# Shaping a Minibinder for Ribosomal Protein uL14

A leucine in a loop of uL14, a protein of the large ribosomal subunit, offered a greasy side chain for a binder to gather around. Nearby lay strands rich in valine and isoleucine, bordered by lysines.

Target sequence: MSKRGRGGSAGGKFRISLGLPVGAVINCADNTGAKNLYVIAVHGIKGRLNRLPAAGVGDMFVATVKKGKPELRKKVMPAVVIRQRKPFRRKDGVFIYFEDNAGVIVNNKGEMKGSAITGPVAKECADLWPRIASNASSVA

Starting binder, 82 residues: DEDLIEEVLKADSSEDLKKVIRKIIKIVEKLAKEEKSEEYREQLYYYVDAFEELLEQVDENFEFIKQVVIQDLQQVLQIANQ

The two are predicted to dock like this:
Amino acid sequence: MSKRGRGGSAGGKFRISLGLPVGAVINCADNTGAKNLYVIAVHGIKGRLNRLPAAGVGDMFVATVKKGKPELRKKVMPAVVIRQRKPFRRKDGVFIYFEDNAGVIVNNKGEMKGSAITGPVAKECADLWPRIASNASSVA
Amino acid sequence: DEDLIEEVLKADSSEDLKKVIRKIIKIVEKLAKEEKSEEYREQLYYYVDAFEELLEQVDENFEFIKQVVIQDLQQVLQIANQ
């Protein structure tokens, strides 16, 4: 796959438990002025019929801002999940979870709209998104 | 339905796309009312809300909104076919 920002982006992503369906509200961890992100579209789980479509760490999704600067509200924009509360298994077999659900606003190329990220970025996200990784204060 | 996806693909103006989105909203509301699974029904109503958000943004970013409408419609059809 030559495209980025999808569940099939460059290089395969290890399958993890996904916790953020359409309708979820998560924290916005960047410094754009958005306080939250409301999920309005997720990149579907290919051929998985036993679960609802959802996003997890490292997935790009489509969001609106419900709290934040007025110029950010009423806009539909891409975002990437950087933390999730729902536990997931890593390649080494360890289960991990974060204390919140959080995302950052990006453009279609995965470049952040903001310049700084509050709190840790999941390694799964940092591995997939170099522009997000470069703005991360820590990677967990 | 395949016919709805084709209608979205054929929409060449904001007015055409808005008409199709309004049609989609009505169909998804009907699917939600008929859905027996509470979990899937609740999720279909969240997709109604999402289509309403997208409808408000068509004039601002026609091509992006059109792509997102197709993405959400495909997922609604998957949920409805469970």

All structures and binding changes were predicted computationally, and none was confirmed by measurement.

Binder helices 3 and 4 surrounded that leucine, target Leu52, and extended across target Ile40 and Val62 to Val76. Each candidate carried mutations in the binder and was compared with the baseline, the best design up to that point.

## Methionine in place of Tyr47, asparagine of Asp72, aspartate of Ile79

This combination was predicted to reduce affinity greatly. The original residues touched target Val22, Ala41 and the Leu52–Pro53 pair, respectively. No reliable complex emerged, but a charge beside target Leu52 was a plausible liability.

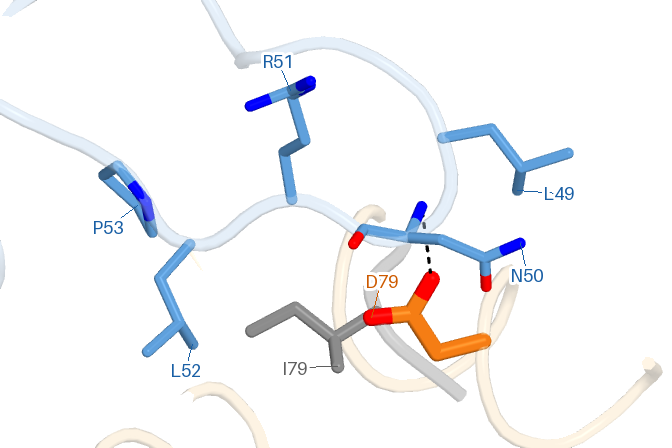
Aspartate in place of Ile79 near target Leu52 and Pro53, with the old side chain gray, the new orange and target residues blue. The close-ups each come from a single predicted structure, whose polar contacts are dashed; the text counts only contacts that most of the models share.

## Glutamine in place of Val68, glutamate of Gln71, leucine of Gln82

Modelled binding deteriorated sharply. Binder Val68 had covered target Val62, and Gln71 had hydrogen-bonded to the target's Val42 backbone. The candidate could not be placed confidently; possibly it missed valine's nonpolar surface or glutamine's hydrogen-bond donor.

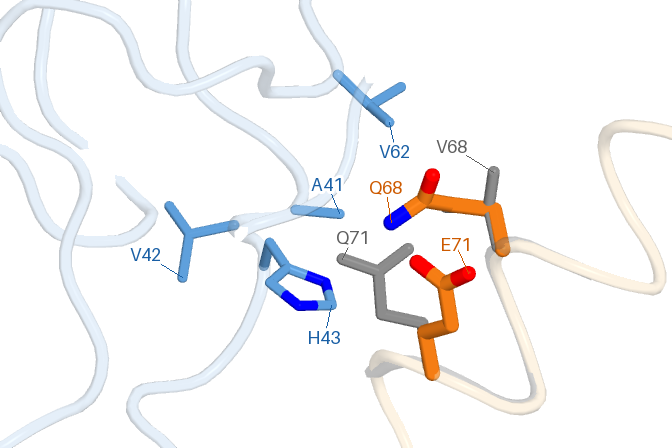
Glutamine in place of Val68 and glutamate of Gln71, overlaid on the earlier pose near target Val42 and Val62.

## Glycine in place of Tyr47, proline of Val68

In predicted binding, this was a long step backward. The replaced residues had met target Val22 and Val62. No dependable arrangement was found, perhaps because glycine and proline both destabilize helices.

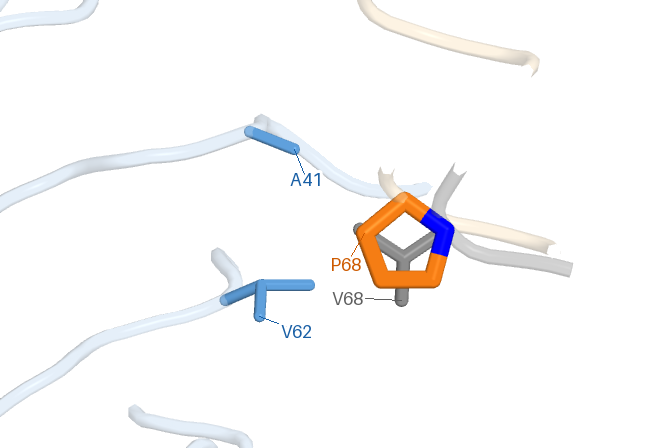
Proline in place of Val68, near target Ala41 and Val62.

## Alanine in place of Glu39, methionine of Leu54, glycine of Gln82

These mutations were computed to be highly detrimental. Binder Glu39 had rested against target Leu52, and Leu54 against target Ile40 and Val76. Without a trustworthy new complex, the cause remained unresolved.

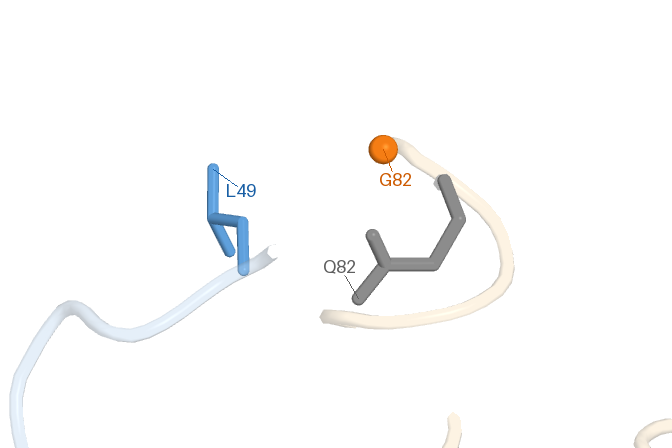
Glycine in place of Gln82, overlaid on the earlier pose near target Leu49.

## Asparagine in place of Tyr46, aspartate of Gln78

The binder's predicted grip tightened, and both mutations entered the baseline. Its Asn46 kept tyrosine's contacts with target Val22 and Gly23 and added a hydrogen bond to the Val22 backbone, a natural partner for a short amide. Binder Asp78 made no lasting contact, and Ile79 let go of target Pro53. The new bond was the likeliest explanation, although neither mutation was tested alone.

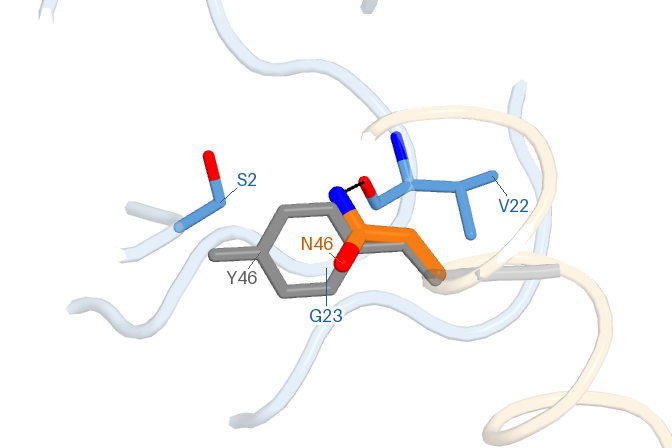
Asparagine in place of Tyr46 near target Val22 and Gly23, with the old binder overlaid on the new pose.

## Tyrosine in place of Glu39, lysine of Gln75

Binding was expected to deteriorate severely. Binder Tyr39 still met target Leu52, but Lys75 lacked glutamine's bond to the target's Val42 backbone, and binder Gln43 lost its bond to target Val22. These backbone anchors probably mattered.

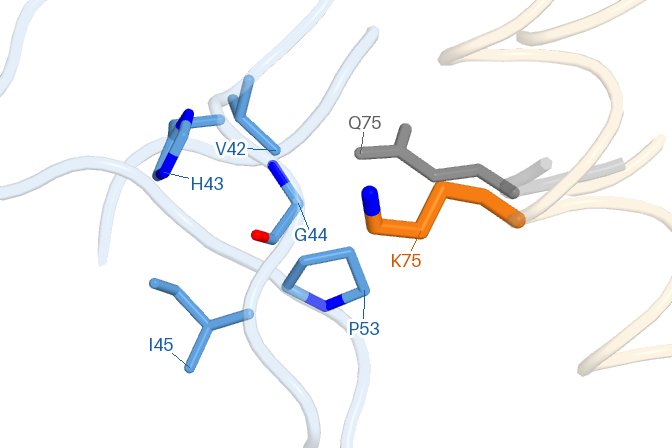
Lysine in place of Gln75, near target Val42 and Pro53.

## Glutamate in place of Leu9, arginine of Phe64, asparagine of Asp72

The predicted effect was strongly affinity-reducing. Binder Phe64 had spanned target Val62, Val76 and Pro78; arginine reached only Val76, which binder Leu54 released. A new bond from binder Asn72 to the target's Ile40 backbone apparently could not compensate. Binder Glu9, away from the interface, may also have disturbed folding.

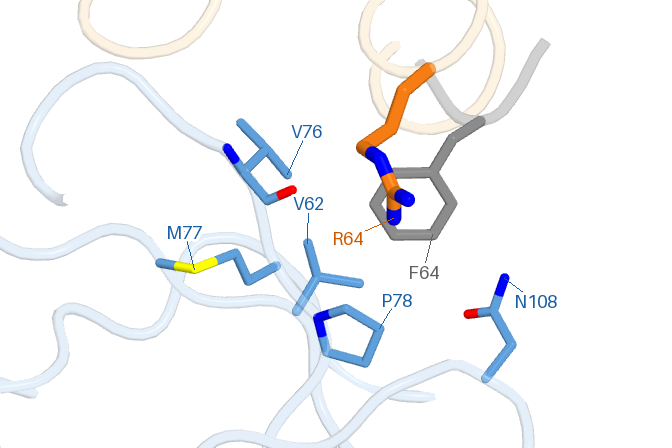
Arginine in place of Phe64, near target Val62, Val76 and Pro78.

## Arginine in place of Glu39, lysine of Gln67

Computed binding held roughly steady, and the baseline stayed. Binder Arg39 kept contact with target Leu52 and bonded to the target's Asn50 backbone, while position 67 remained unengaged. An extra hydrogen bond thus did not guarantee a gain.

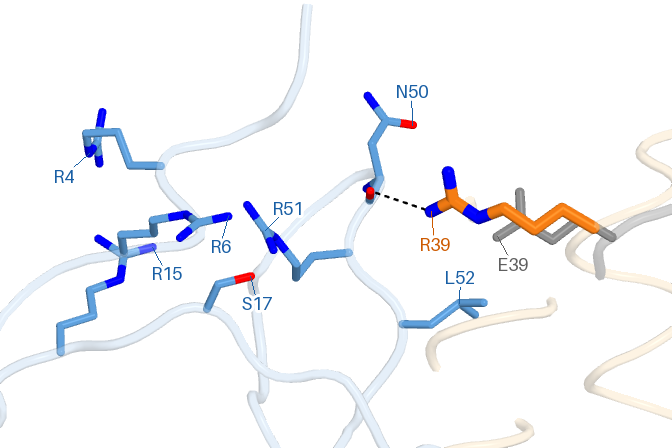
Arginine in place of Glu39, near target Asn50 and Leu52.

## Isoleucine in place of Gln43, tryptophan of Glu53

This pair was a major setback for modelled binding. Isoleucine could not keep glutamine's bond to the target's Val22 backbone. Tryptophan touched target Ile40, Thr64 and Lys66 but gave up the Lys66 salt bridge. Binder Glu39, Leu54 and Gln82 also lost contacts, suggesting a poorer overall fit.

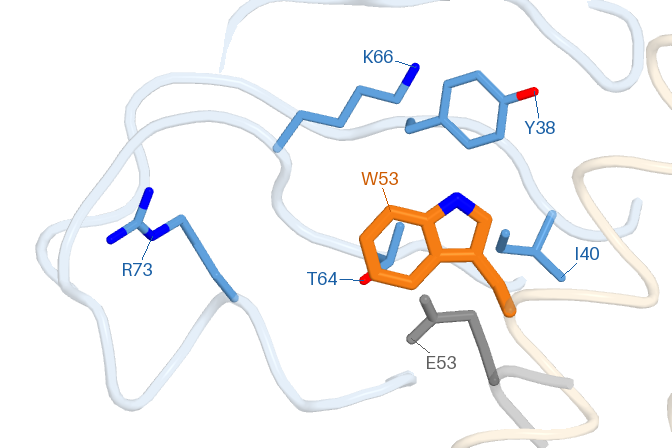
Tryptophan in place of Glu53, near target Ile40, Thr64 and Lys66.

## Leucine in place of Asn46, lysine of Ala50

The mutations were predicted to be very harmful, and the binder's placement became uncertain. Leucine lacked the amide that had bonded to target Val22, while lysine may have been too large and polar for alanine's seat against target Ile40.

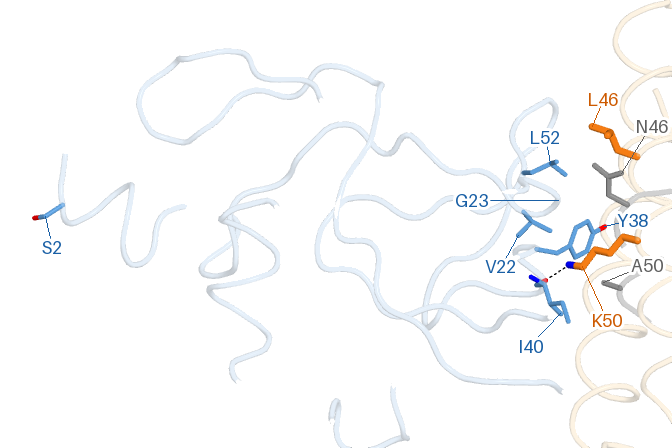
Leucine in place of Asn46 and lysine of Ala50, near target Val22, Gly23 and Ile40.

## Asparagine in place of Gln57, arginine of Phe64

The modelled grip loosened greatly. Binder Asn57 only grazed target Lys74, without glutamine's backbone bond. Arginine again abandoned target Val62 and Pro78, and binder Leu54 again left target Val76. The repetition implicated arginine, and new contacts from binder Glu53 to target Tyr38 and Thr64 brought no rescue.

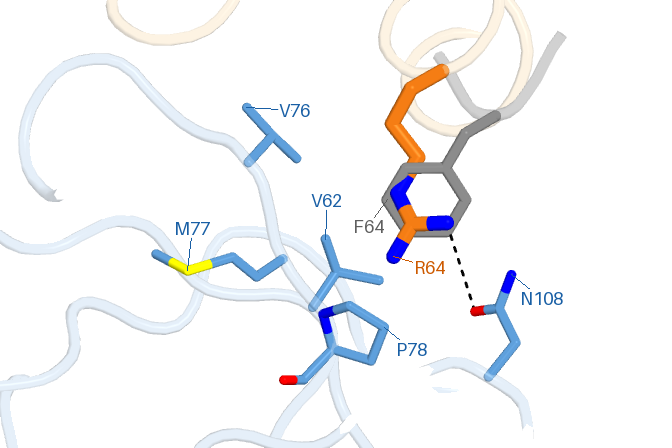
Arginine in place of Phe64, beside target Val62, Val76 and Pro78.

## Arginine in place of Glu38, methionine of Phe64, glutamate of Gln82

Binding was expected to weaken. Binder position 38 stayed unengaged, and Glu82 preserved a bond to target Asn50. Methionine touched target Val76 and Met77 but missed Val62 and Pro78, and binder Leu54 lost target Val76. Hydrophobicity without a ring seemed insufficient.

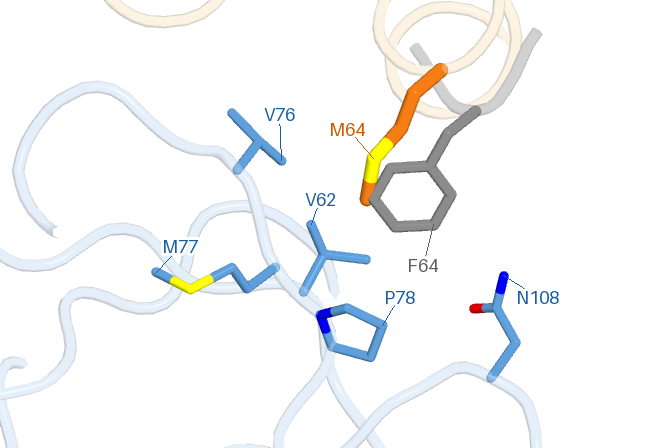
Methionine in place of Phe64, near target Val62, Val76, Met77 and Pro78.

## Tryptophan in place of Gln57, aspartate of Gln82

Predicted affinity fell steeply. Tryptophan lay along target Lys74 through Val76, and aspartate formed a salt bridge with target Arg48. However, the bonds to the target's Lys74 and Asn50 backbones vanished and the binder shifted, perhaps to accommodate the bulky ring.

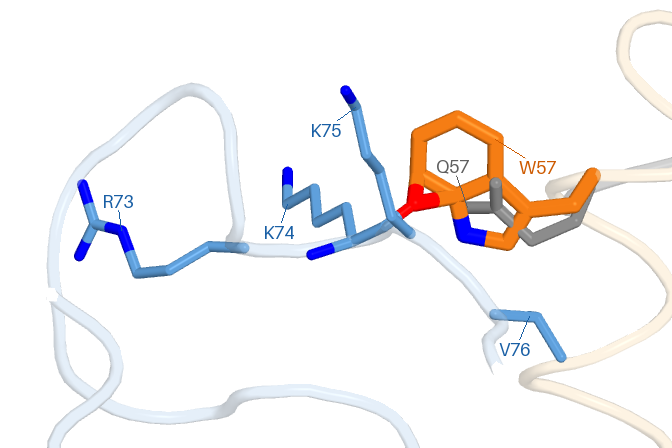
Tryptophan in place of Gln57 near target Lys74, Lys75 and Val76, with the old binder overlaid on the new pose.

## Lysine in place of Glu38, tyrosine of Glu39, phenylalanine of Asp49

Computed binding deteriorated. Binder Lys38 found no stable partner, Tyr39 retained target Leu52, and Phe49 gained contact with target Tyr38 and Lys66. The contacts did not explain the decline; removing three acidic residues near a basic target may have contributed.

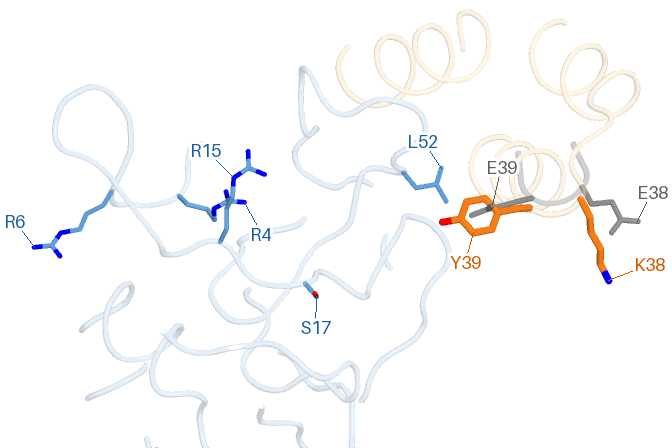
Lysine in place of Glu38 and tyrosine of Glu39, near target Arg4, Arg6, Arg15 and Leu52.

## Tryptophan in place of Glu39, aspartate of Glu42

For predicted binding, this was a step backward. Tryptophan reached target Leu18 as well as Leu52, while binder position 42 stayed out of steady contact. The contacts offered no clear reason for the loss.

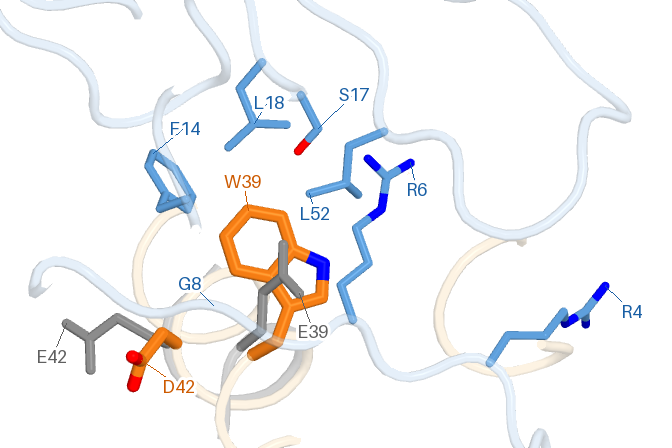
Tryptophan in place of Glu39 and aspartate of Glu42, near target Leu18 and Leu52.

## Tryptophan in place of Gln43, tyrosine of Asn46, leucine of Gln75

This set was computed to be severely detrimental, and no convincing complex formed. It removed amides that had bonded to the target's Val22 and Val42 backbones, which the larger or greasier replacements presumably could not make up for.

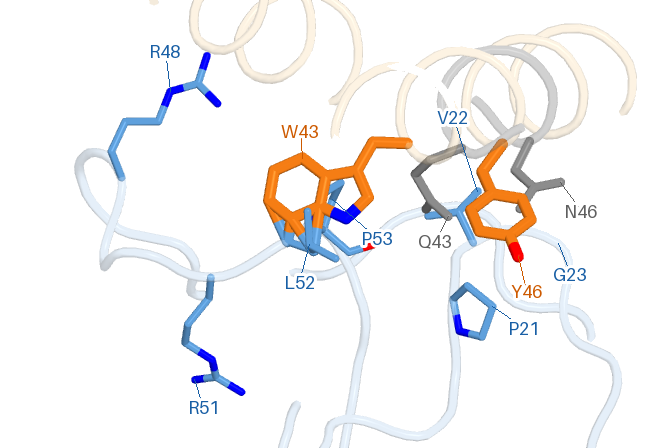
Tryptophan in place of Gln43 and tyrosine of Asn46, near target Val22, Gly23 and Leu52.

## Glutamate in place of Asp49, isoleucine of Glu53, asparagine of Gln57

The predicted grip tightened, and all three mutations joined the baseline. Where aspartate had only brushed target Tyr38, the longer Glu49 hydrogen-bonded to it and took over the salt bridge with target Lys66. Binder Ile53 laid a nonpolar surface against target Tyr38, Ile40 and Thr64. Binder Asn57 kept the bond to the target's Lys74 backbone, and Glu60 gained a salt bridge with target Lys75.

Positions 49 and 53 appeared to divide charge pairing and packing between them, though no mutation was isolated. Asparagine's presence here also suggested that arginine at 64 had caused their earlier joint loss.

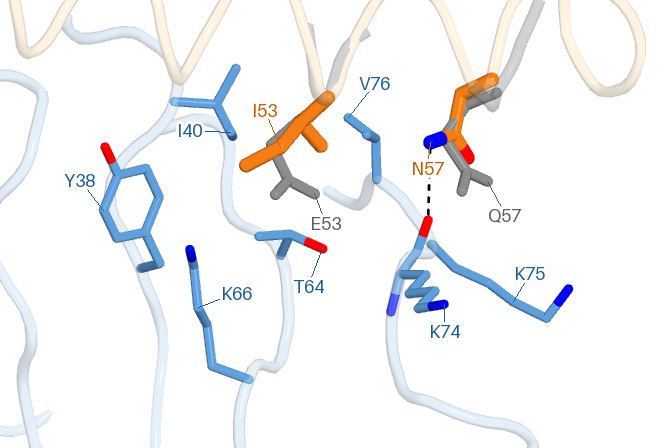
Isoleucine in place of Glu53 and asparagine of Gln57, near target Tyr38, Ile40, Thr64 and Lys74.

## Histidine in place of Asn46, tyrosine of Phe64

Binding was expected to persist about unchanged, and neither mutation was kept. Tyrosine preserved the ring's contacts with target Val62, Val76 and Pro78. Histidine touched target Val22 and Gly23 without the backbone bond, so that bond seemed dispensable here and may not fully explain the earlier gain.

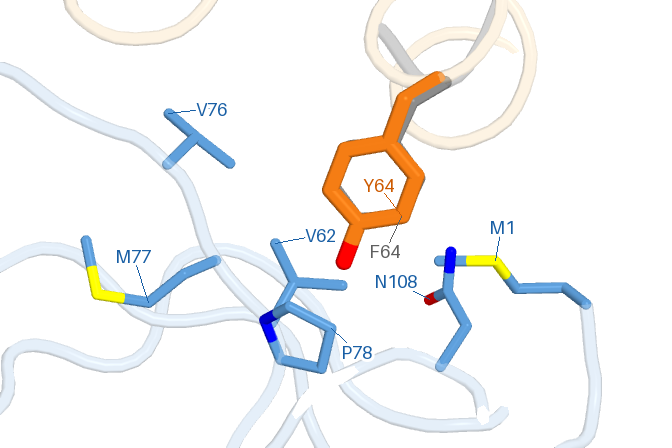
Tyrosine in place of Phe64, near target Val62, Val76 and Pro78.

## The resulting design

The best design carried Asn46, Glu49, Ile53, Asn57 and Asp78. It was predicted to bind far better than the start, with a confidently modelled interface.

Final sequence: DEDLIEEVLKADSSEDLKKVIRKIIKIVEKLAKEEKSEEYREQLYNYVEAFEILLENVDENFEFIKQVVIQDLQQVLDIANQ

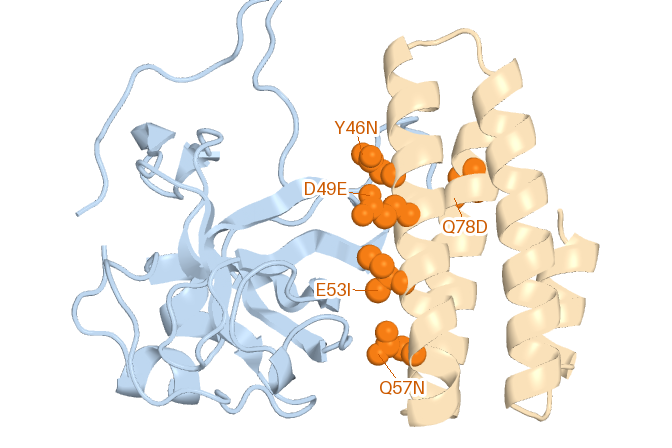
The final complex, with the target pale blue, the binder pale orange and side chains differing from the start as orange spheres.

## What uL14 wanted from a binder

The predictions favored a nonpolar center: an aromatic ring at binder position 64 over target Val62, Val76 and Pro78, supported by binder Leu54 and Val68, with small Ala50 and branched Ile53 against target Ile40. Binder Tyr47 and Ile79 covered target Val22 and Leu52, respectively.

Around this center, they favored amides reaching the target's backbone: binder positions 43 and 46 to Val22, 71 and 75 to Val42, and 57 to Lys74. Glutamates at binder positions 49 and 60 complemented target Lys66 and Lys75. Beside target Leu52, position 39 accepted glutamate or arginine.

Because mutations always came in groups, the warnings remained inferences. The predictions disfavored aromatics at 39, tryptophan at 53 or 57, charges at 50 or 79, helix breakers within the interface, and loss of the ring at 64 or the amides at 43, 71 and 75.